Replacements in a minibinder for large ribosomal subunit protein uL22

The target was large ribosomal subunit protein uL22.

Target sequence: METIAKHRYARTSAQKARLVADLIRGKKVAQALEILTFTNKKAAALVKKVLESAIANAEHNDGADIDDLKVAKIFVDEGPSMKRVMPRAKGRADRILKRTSHITVVVSDR

Starting binder sequence: PEEYEFESEEEMREFVEILIILGYMNKEDLLELPESDEINEMIEELDEIIAILKDPNITKKEFRKIKKRFKKLMKRVNKWYDENPEYDYDDDD

Predicted structure:
């Protein structure tokens, strides 16, 4: 059984989200959730939210046992970016590019 | 459960490698922030955590201690971002 969840326009760079995705791909969902606690709040929280949605969908729709679920697939695609002014140390201000990404998680009990 | 219990030494070693990778990722992020005593202290703590994780003879007891230390550091880092939201690219609204 496979269950999917997606989060579009997540406010994180695809590079950071993809690094986290690579670390949790193939892991039991309990281990994946713990791994996500060891990175900064922004990168991990969005991936964690999508993973939790996939788990909830699997439990609700298919009666899946969480202990049997693994992260079967995870994809991170680049979304649109926007420019923003960022205050820097010593009163400087920089223009920065705020990136978004699309995060897809598939859990499976296989 | 929020915390995963390891069944074998092989599972522990796999997680150690993951934490080393995350340690370097977190360090890269901290190095992009404005230099300050607080940021420098967090980088130093992270360097110590990475060094301990790289010990090939790390025991299960030592690994539990270093995980707690790493989680505490991440709470400290997240607090810094909460106080400096202009540097938090994922939640800039």
């Amino acid at each position: 059984m496979e269950t999917i969840a997606k989060h579009r326009y997540a406010r994180t760079s695809a590079q950071k989200a993809r690094l986290v995705a690579d670390l949790i791909r193939g892991k039991k969902v309990a281990q994946a959730l713990e791994i996500l606690t060891f990175t900064n709040k922004k990168a991990a929280a969005l991936v964690k939210k999508v993973l939790e949605s996939a788990i909830a969908n699997a439990e609700h729709n298919d009666g899946a046992d969480i202990d049997d679920l693994k992260v079967a697939k995870i994809f991170v695609d680049e979304g649109p970016s926007m420019k923003r002014v960022m205050p820097r140390a010593k009163g400087r201000a920089d223009r920065i590019l705020k990136r978004t990404s699309h995060i897809t998680v598939v859990v499976s009990d296989r | 459960p929020e915390e995963y219990e390891f069944e074998s030494e092989e599972e522990m070693r796999e997680f150690v490698e993951i934490l080393i990778i995350l340690g370097y990722m977190n360090k890269e992020d901290l190095l992009e922030l404005p230099e300050s005593d607080e940021i420098n202290e967090m980088i130093e703590e992270l360097d110590e955590i990475i060094a301990i994780l790289k010990d090939p003879n790390i025991t299960k007891k030592e690994f539990r201690k270093i995980k707690k230390r790493f989680k505490k550091l991440m709470k400290r880092v997240n607090k810094w971002y909460d106080e400096n939201p202009e540097y938090d690219y994922d939640d800039d609204d």

All structures and effects on binding described here came from computation, not from measurement.

1. The first mutant carried p.Phe70Arg in the binder's third helix, where phenylalanine had rested against target Phe38. The predicted effect was strongly negative, and no reliable binding pose emerged. A flexible, charged side chain was probably a poor substitute for a nonpolar ring beside the target's aromatic group.

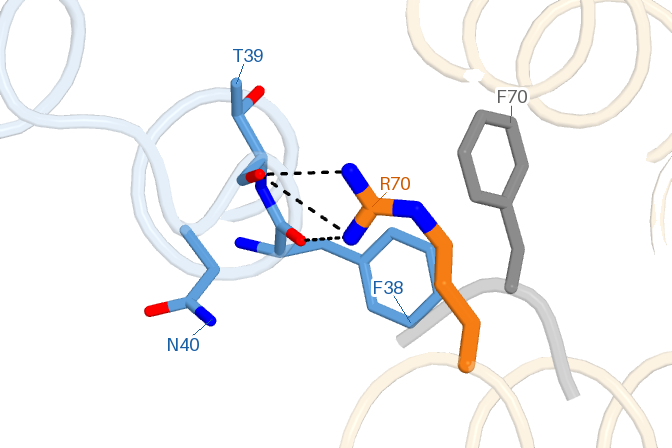
The p.Phe70Arg replacement near target Phe38, Thr39 and Asn40, with the old side chain gray, the new one orange and target residues blue. Only one of the repeated predictions is pictured each time, with dashes for its possible hydrogen bonds; only those that persist from model to model count as bonds in the text.

2. The replacement p.Glu2Lys reversed a charge in the binder's N-terminal loop, at a residue with no lasting target contact. The mutant ranked about level with the parent sequence, which was retained. Lysine found no partner either, which may explain why the charge mattered little. Elsewhere, binder Leu22 reached target Thr39, and binder Asp90 left target Thr12.

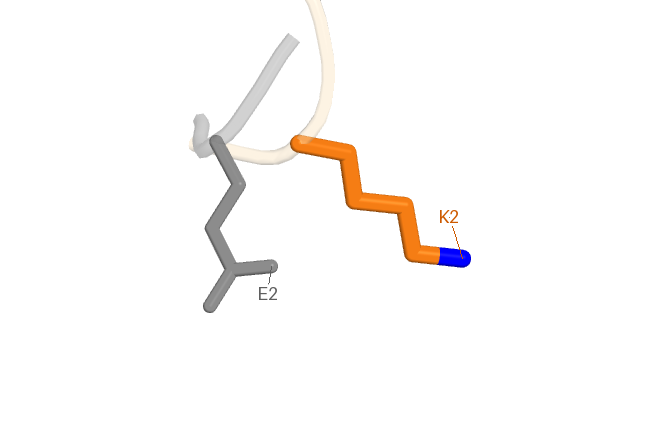
The p.Glu2Lys replacement, with no target residue near enough to be drawn.

3. In the first helix, p.Ile18Trp enlarged a side chain that had lain against target Leu23 and Ile35. This mutant was expected to be a much weaker binder and could not be placed with confidence. The aliphatic patch apparently suited isoleucine's compact shape better than a broad, rigid indole.

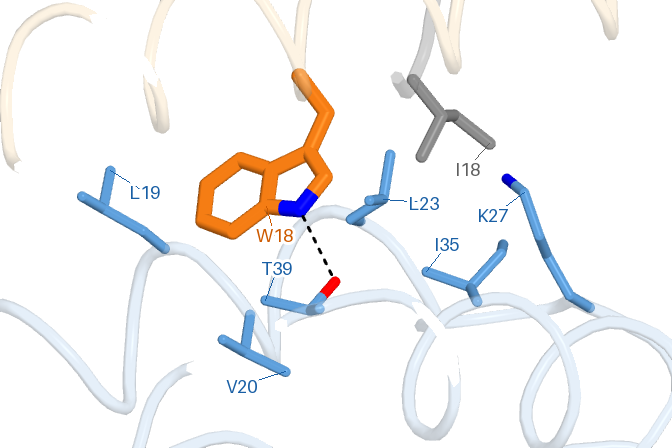
The p.Ile18Trp replacement among target residues including Leu23, Lys27 and Ile35.

4. One mutant combined p.Met74Phe, p.Tyr89Leu and p.Asp92Glu. Met74, in the third helix, had touched target Phe38, Thr39 and Asn40. In the C-terminal tail, Tyr89 had met target Met86 and Lys98, while Asp92 had no steady partner. The modelled interaction got weaker. Phe74 no longer reached Asn40, Leu89 traded the tyrosine's packing for a backbone hydrogen bond to target Lys16, and Glu92 stayed free. Reduced packing may have been responsible, but no replacement could be singled out.

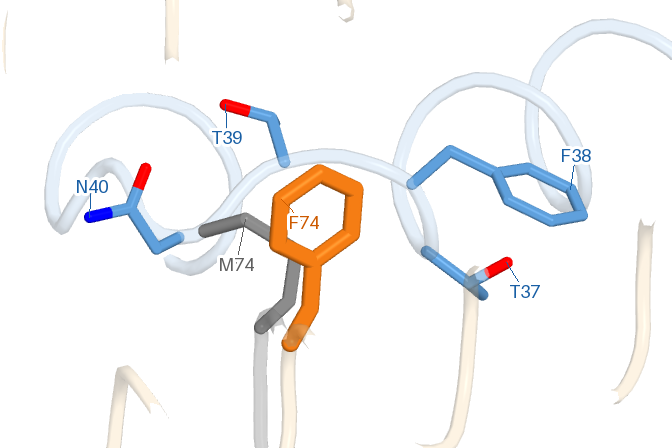
The p.Met74Phe replacement beside target Thr37, Phe38, Thr39 and Asn40.

5. The replacement p.Leu22Asn came with p.Asp92Pro and p.Asp93Asn. Leu22, in the first helix, had contacted target Leu23 and Phe38, whereas neither tail aspartate had a persistent contact. The mutant ranked far worse and lacked a dependable pose. A polar amide between nonpolar target side chains was the likeliest cause, since it would shed water with little in return, though the tail changes could not be excluded.

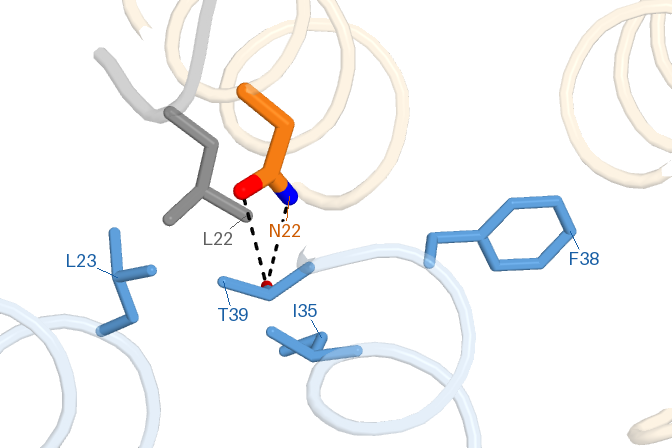
The p.Leu22Asn replacement near target Leu23, Ile35, Phe38 and Thr39.

6. The replacements p.Glu2Pro and p.Glu3Asp accompanied p.Phe15Tyr in the first helix. Glu2 had no stable partner, Glu3 had grazed target Glu34, and Phe15 had packed against target Glu34, Ile35 and Phe38. The mutant was predicted to bind more tightly and became the parent sequence. Tyr15 lay against target Gln31 and Ile35 and formed a hydrogen bond to Glu34, while binder Glu7 gained a salt bridge to target Lys28. Pro2 only brushed Glu34, and Asp3 sat close to its like charge. Tyrosine plausibly helped by serving both a nonpolar and an acidic neighbor, but its contribution was not isolated.

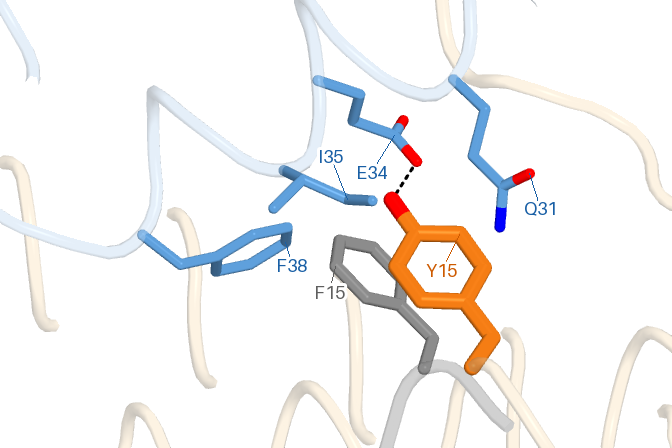
The p.Phe15Tyr replacement with target Gln31, Glu34, Ile35 and Phe38.

7. With p.Leu19Ile, a first-helix leucine touching target Phe38 was exchanged for its isomer. The modelled interaction got much weaker. Ile19 still met Phe38, but binder Asn26 lost its hydrogen bond to that residue's backbone, and binder Lys71 lost its packing and salt bridge with target Glu34. Branching nearer the backbone may have disturbed how the helices sat around the target's ring.

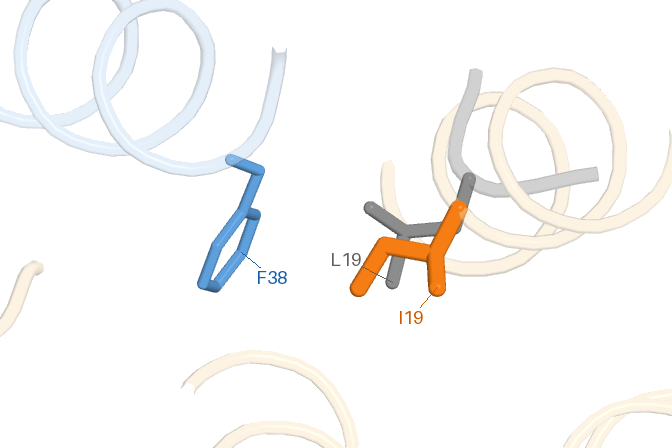
The p.Leu19Ile replacement next to target Phe38.

8. The replacement p.Asn26Phe removed a first-helix amide that had hydrogen-bonded to the backbone of target Phe38. The mutant was predicted to bind far more weakly, and its position on the target was uncertain. Phenylalanine could not supply that bond, and its bulk may also have crowded the adjoining target loop.

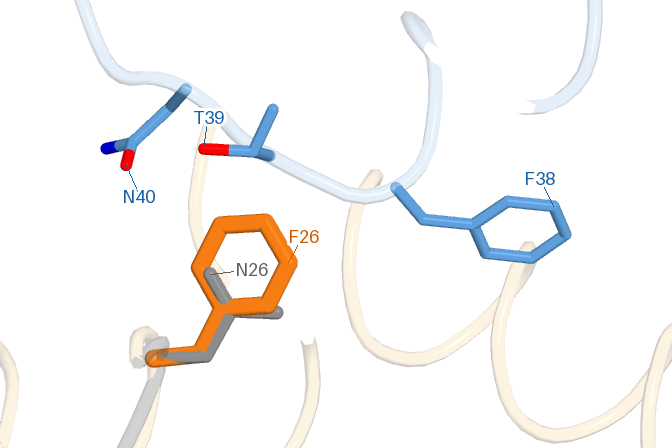
The p.Asn26Phe replacement, superimposed on the parent's pose, near target Phe38, Thr39 and Asn40.

9. Next came p.Pro2Thr, p.Ile18Thr and p.Lys67Leu. Pro2 had skimmed target Glu34, and Ile18 had touched target Ile35. Lys67, in the third helix, had leaned on target Glu34 and Phe38 and formed a salt bridge with the glutamate. The predicted effect was negative and large. Both threonines kept their predecessors' contacts, but Leu67 retained only Phe38. The missing charge pair and the smaller nonpolar surface at position 18 were both plausible causes.

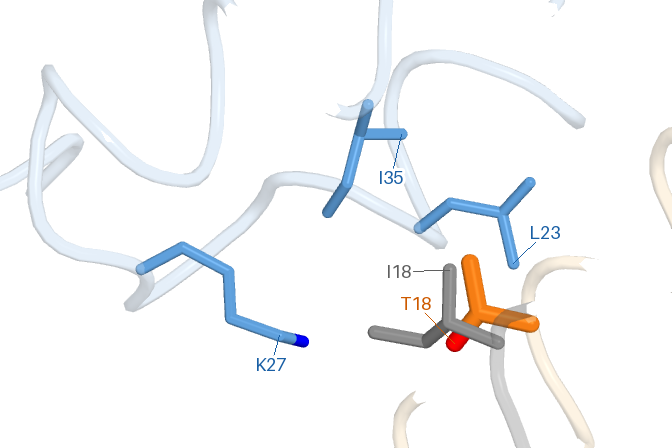
The p.Ile18Thr replacement near target Leu23, Lys27 and Ile35.

10. The replacement p.Leu22Ile altered the branching of a side chain that had packed against target Leu23, Phe38 and Thr39. The modelled interaction was essentially unchanged, and the parent sequence stayed in place. Ile22 held Leu23 and Phe38 but released Thr39, which gained a hydrogen bond from binder Asn26. Unlike position 19, this site seemed to accept either isomer, perhaps because size and nonpolar character mattered more than exact shape.

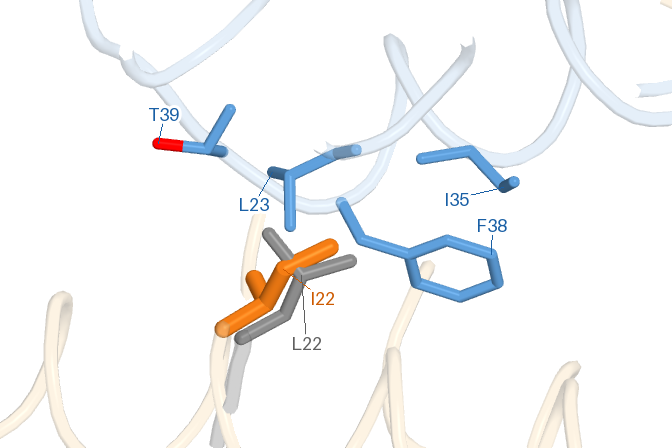
The p.Leu22Ile replacement with target Leu23, Ile35, Phe38 and Thr39.

11. This mutant joined p.Tyr15His, p.Asp29Tyr and p.Lys71Phe. Tyr15 had contacted target Gln31 and Ile35 and hydrogen-bonded to target Glu34. Asp29, in the first helix, had formed a salt bridge with target Lys41. Lys71, in the third, had formed one with Glu34 while touching target Phe38. A much weaker binder was expected. His15 hydrogen-bonded to Gln31 and Glu34 but lost Ile35, Tyr29 merely leaned on Lys41, and Phe71 scarcely reached target Thr37 and Phe38. The added rings apparently did not make up for the lost charge pairs and packing, although the individual costs were unknown.

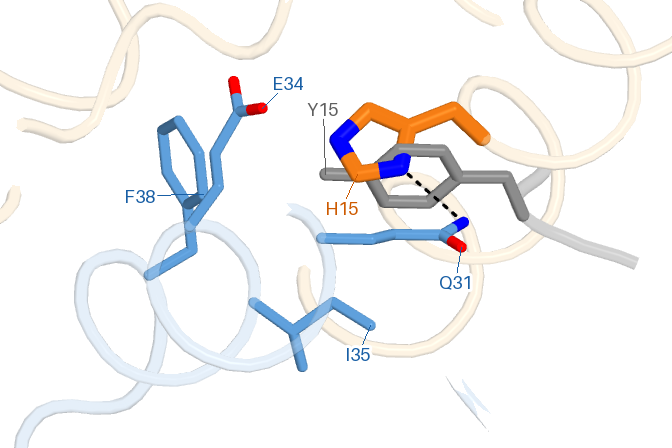
The p.Tyr15His replacement beside target Gln31, Glu34, Ile35 and Phe38.

12. The replacements p.Tyr4Asn, p.Met25Tyr and p.Asp90Tyr were spread along the binder. Tyr4 had covered target Lys28, Ala30, Gln31 and Glu34, with a backbone hydrogen bond to the last. Met25 had touched target Leu19 and Lys41, and Asp90 had touched target Lys42. The mutant ranked worse, and its pose shifted. Asn4 made no lasting contact, Tyr25 kept only Leu19, and Tyr90 lay against target Arg11 and Lys98. Losing the broad ring at position 4 may have outweighed the new tail contacts, but that was not tested separately.

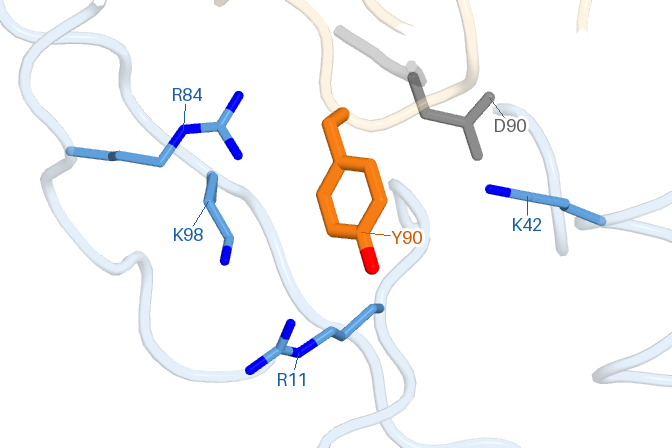
The p.Asp90Tyr replacement near target Arg11, Lys42, Arg84 and Lys98, with the parent superimposed on the mutant's pose.

13. At the binder's C-terminus, p.Asp93Gln neutralized a side chain that had packed and formed a salt bridge with target Lys98. The predicted effect was neutral, and the replacement was not kept. Gln93 had no steady partner, suggesting that an exposed charge pair at the tip of a probably mobile tail had contributed little.

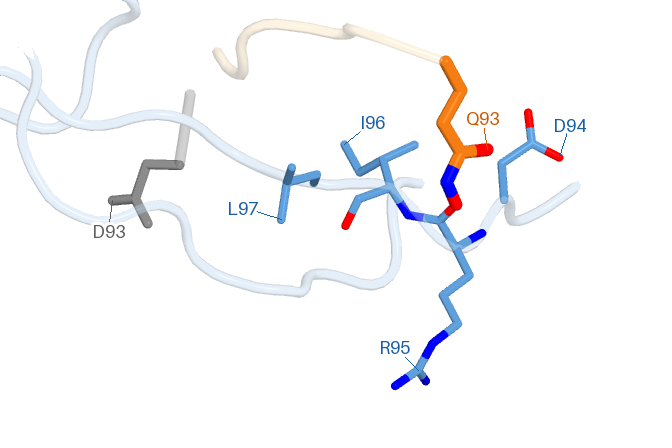
The p.Asp93Gln replacement near target Asp94, Arg95, Ile96 and Leu97, with the parent superimposed on the mutant's pose.

14. The replacement p.Leu19Pro was made together with p.Asp88Glu and p.Tyr89Phe. Leu19 had rested on target Phe38, Asp88 had formed a salt bridge with target Lys42, and Tyr89 had no regular contact in this parent. The modelled interaction became far weaker, with no trustworthy pose. The tail changes were conservative, so suspicion fell on proline, which lacks the backbone NH needed within a helix and could not reproduce leucine's shape.

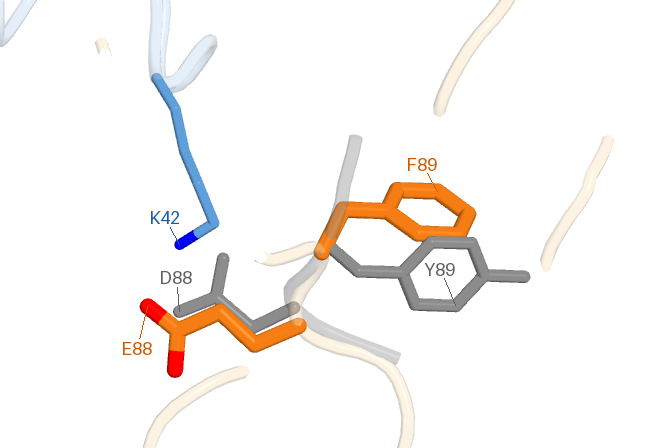
The p.Asp88Glu and p.Tyr89Phe replacements near target Lys42, superimposed on the parent's pose.

15. In the tail, p.Asp88Tyr put an aromatic side chain in place of the aspartate paired with target Lys42. The mutant was expected to be a stronger binder and became the new parent sequence. Tyr88 packed against target Asn40 and Lys42 and hydrogen-bonded to the Asn40 backbone, while binder Ile21 lost contact with target Leu23. A ring lying along the lysine's hydrocarbon stem may have offered more than an exposed salt bridge.

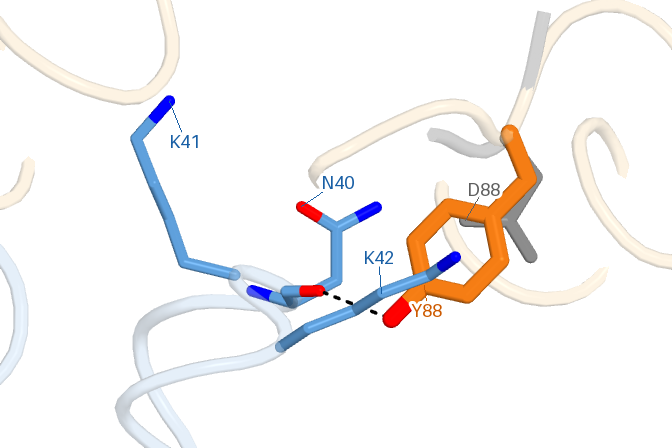
The p.Asp88Tyr replacement beside target Asn40, Lys41 and Lys42.

16. Another mutant carried p.Glu14Leu, p.Leu22Ala and p.Lys71Glu. Glu14, in the first helix, had only grazed target Lys27, and Leu22 had contacted target Leu23, Phe38 and Thr39. Lys71 had lain against target Phe38 and Glu34, pairing with the latter's charge. The mutant ranked much worse and gave no convincing pose. Alanine probably left a gap in the nonpolar contact, and Glu71 would have faced a like charge; either might have sufficed.

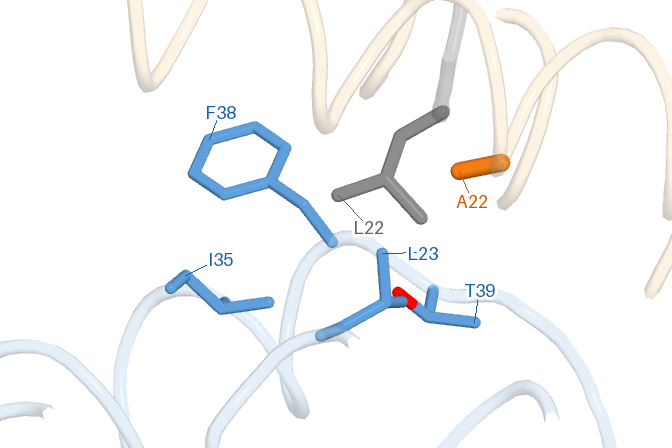
The p.Leu22Ala replacement near target Leu23, Ile35, Phe38 and Thr39.

17. The replacement p.Ile18His introduced an imidazole where isoleucine had met target Leu23 and Ile35. The predicted effect was sharply negative, and the binder could not be positioned reliably. Taken with the tryptophan and threonine mutants, this suggested that the patch favored a medium-sized aliphatic side chain over rings or polar groups.

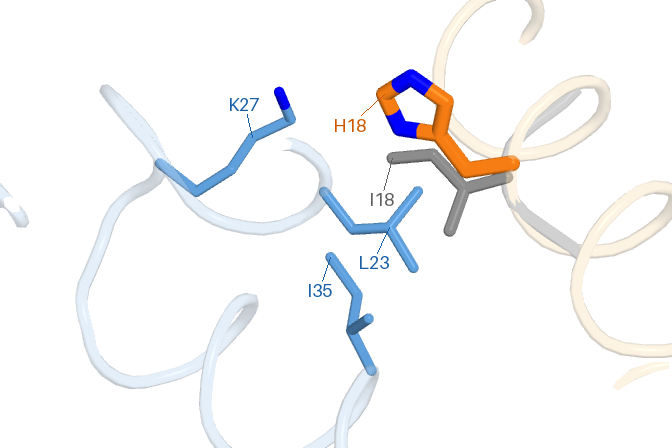
The p.Ile18His replacement, superimposed on the parent's pose, near target Leu23, Lys27 and Ile35.

18. Here p.Ile18Trp was combined with p.Met25Gln and p.Lys71His. Ile18 had touched target Leu23 and Ile35, and Met25 had touched target Leu19 and Lys41. Lys71 had contacted target Phe38 and formed its salt bridge with target Glu34. The mutant was predicted to bind much more weakly, and no pose was credible. Tryptophan alone had done the same in an earlier parent, so little could be inferred about its companions.

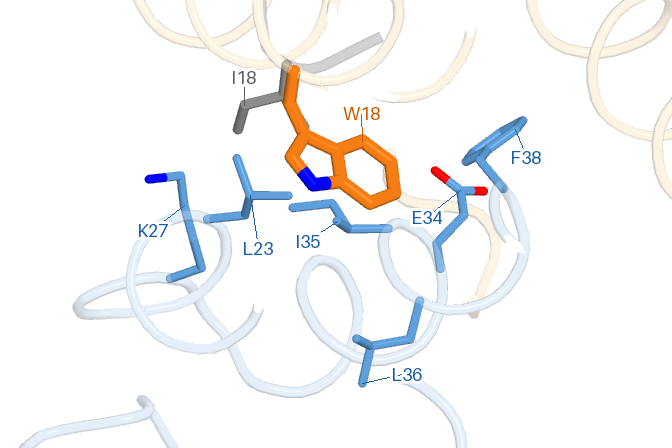
The p.Ile18Trp replacement, superimposed on the parent's pose, among target residues including Leu23, Ile35 and Phe38.

19. In the third helix, p.Tyr81Ser shortened a side chain that had leaned on target Asn40. The mutant ranked about the same, and the parent sequence was retained. Ser81 hardly reached Asn40, and binder Tyr88 lost its contacts with target Asn40 and Lys42. The contacts did not explain the unchanged ranking, which also cast doubt on whether they accounted for the earlier gain from Tyr88.

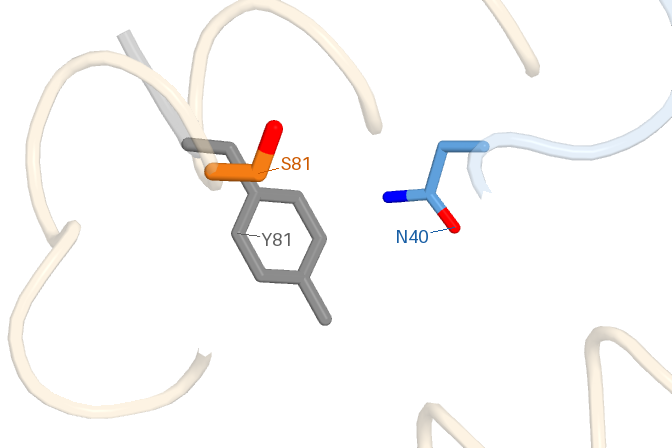
The p.Tyr81Ser replacement next to target Asn40.

The best design was mutant 15, which carried p.Glu2Pro, p.Glu3Asp, p.Phe15Tyr and p.Asp88Tyr. It ranked far better than the starting binder, and its interface was predicted with confidence.

Final binder sequence: PPDYEFESEEEMREYVEILIILGYMNKEDLLELPESDEINEMIEELDEIIAILKDPNITKKEFRKIKKRFKKLMKRVNKWYDENPEYYYDDDD

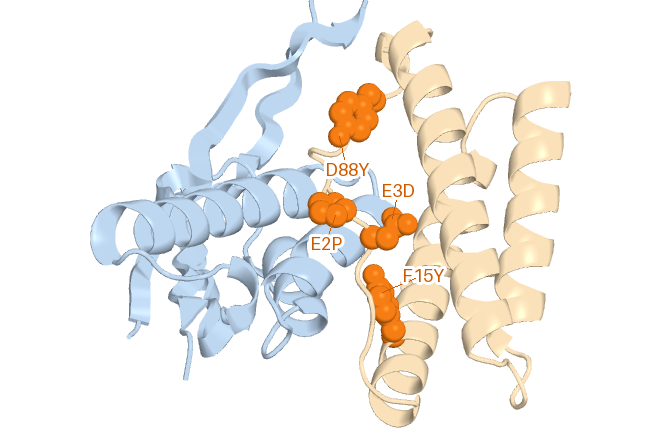
The final complex, with the target pale blue, the binder pale orange and side chains that differ from the start shown as orange spheres.

The predictions favored a closely fitted nonpolar surface over target Leu23, Ile35 and Phe38. On the binder, this meant isoleucine at position 18, leucine at 19, leucine or isoleucine at 22 and phenylalanine at 70, with Met74 alongside. Asn26 added a hydrogen bond to the target's Phe38 backbone. Rings at 18 or 26, isoleucine at 19 and arginine at 70 each carried a large predicted penalty. Proline at 19 and asparagine or alanine at 22 also appeared best avoided, although they were tested only in combinations.

Around that center, the favored designs met target Glu34 with binder Tyr15, Lys67 and Lys71, covered target Lys28, Ala30 and Gln31 with binder Tyr4, and paired target Lys41 with binder Asp29. The evidence for these positions also came from combined replacements. Tyrosine was preferred to aspartate at binder position 88, near target Asn40 and Lys42, while positions 2, 81 and 93 tolerated the single changes tried. Overall, the predictions favored preserving the nonpolar center and its flanking charge pairs, and seeking gains at the rim with side chains able both to pack and to form hydrogen bonds.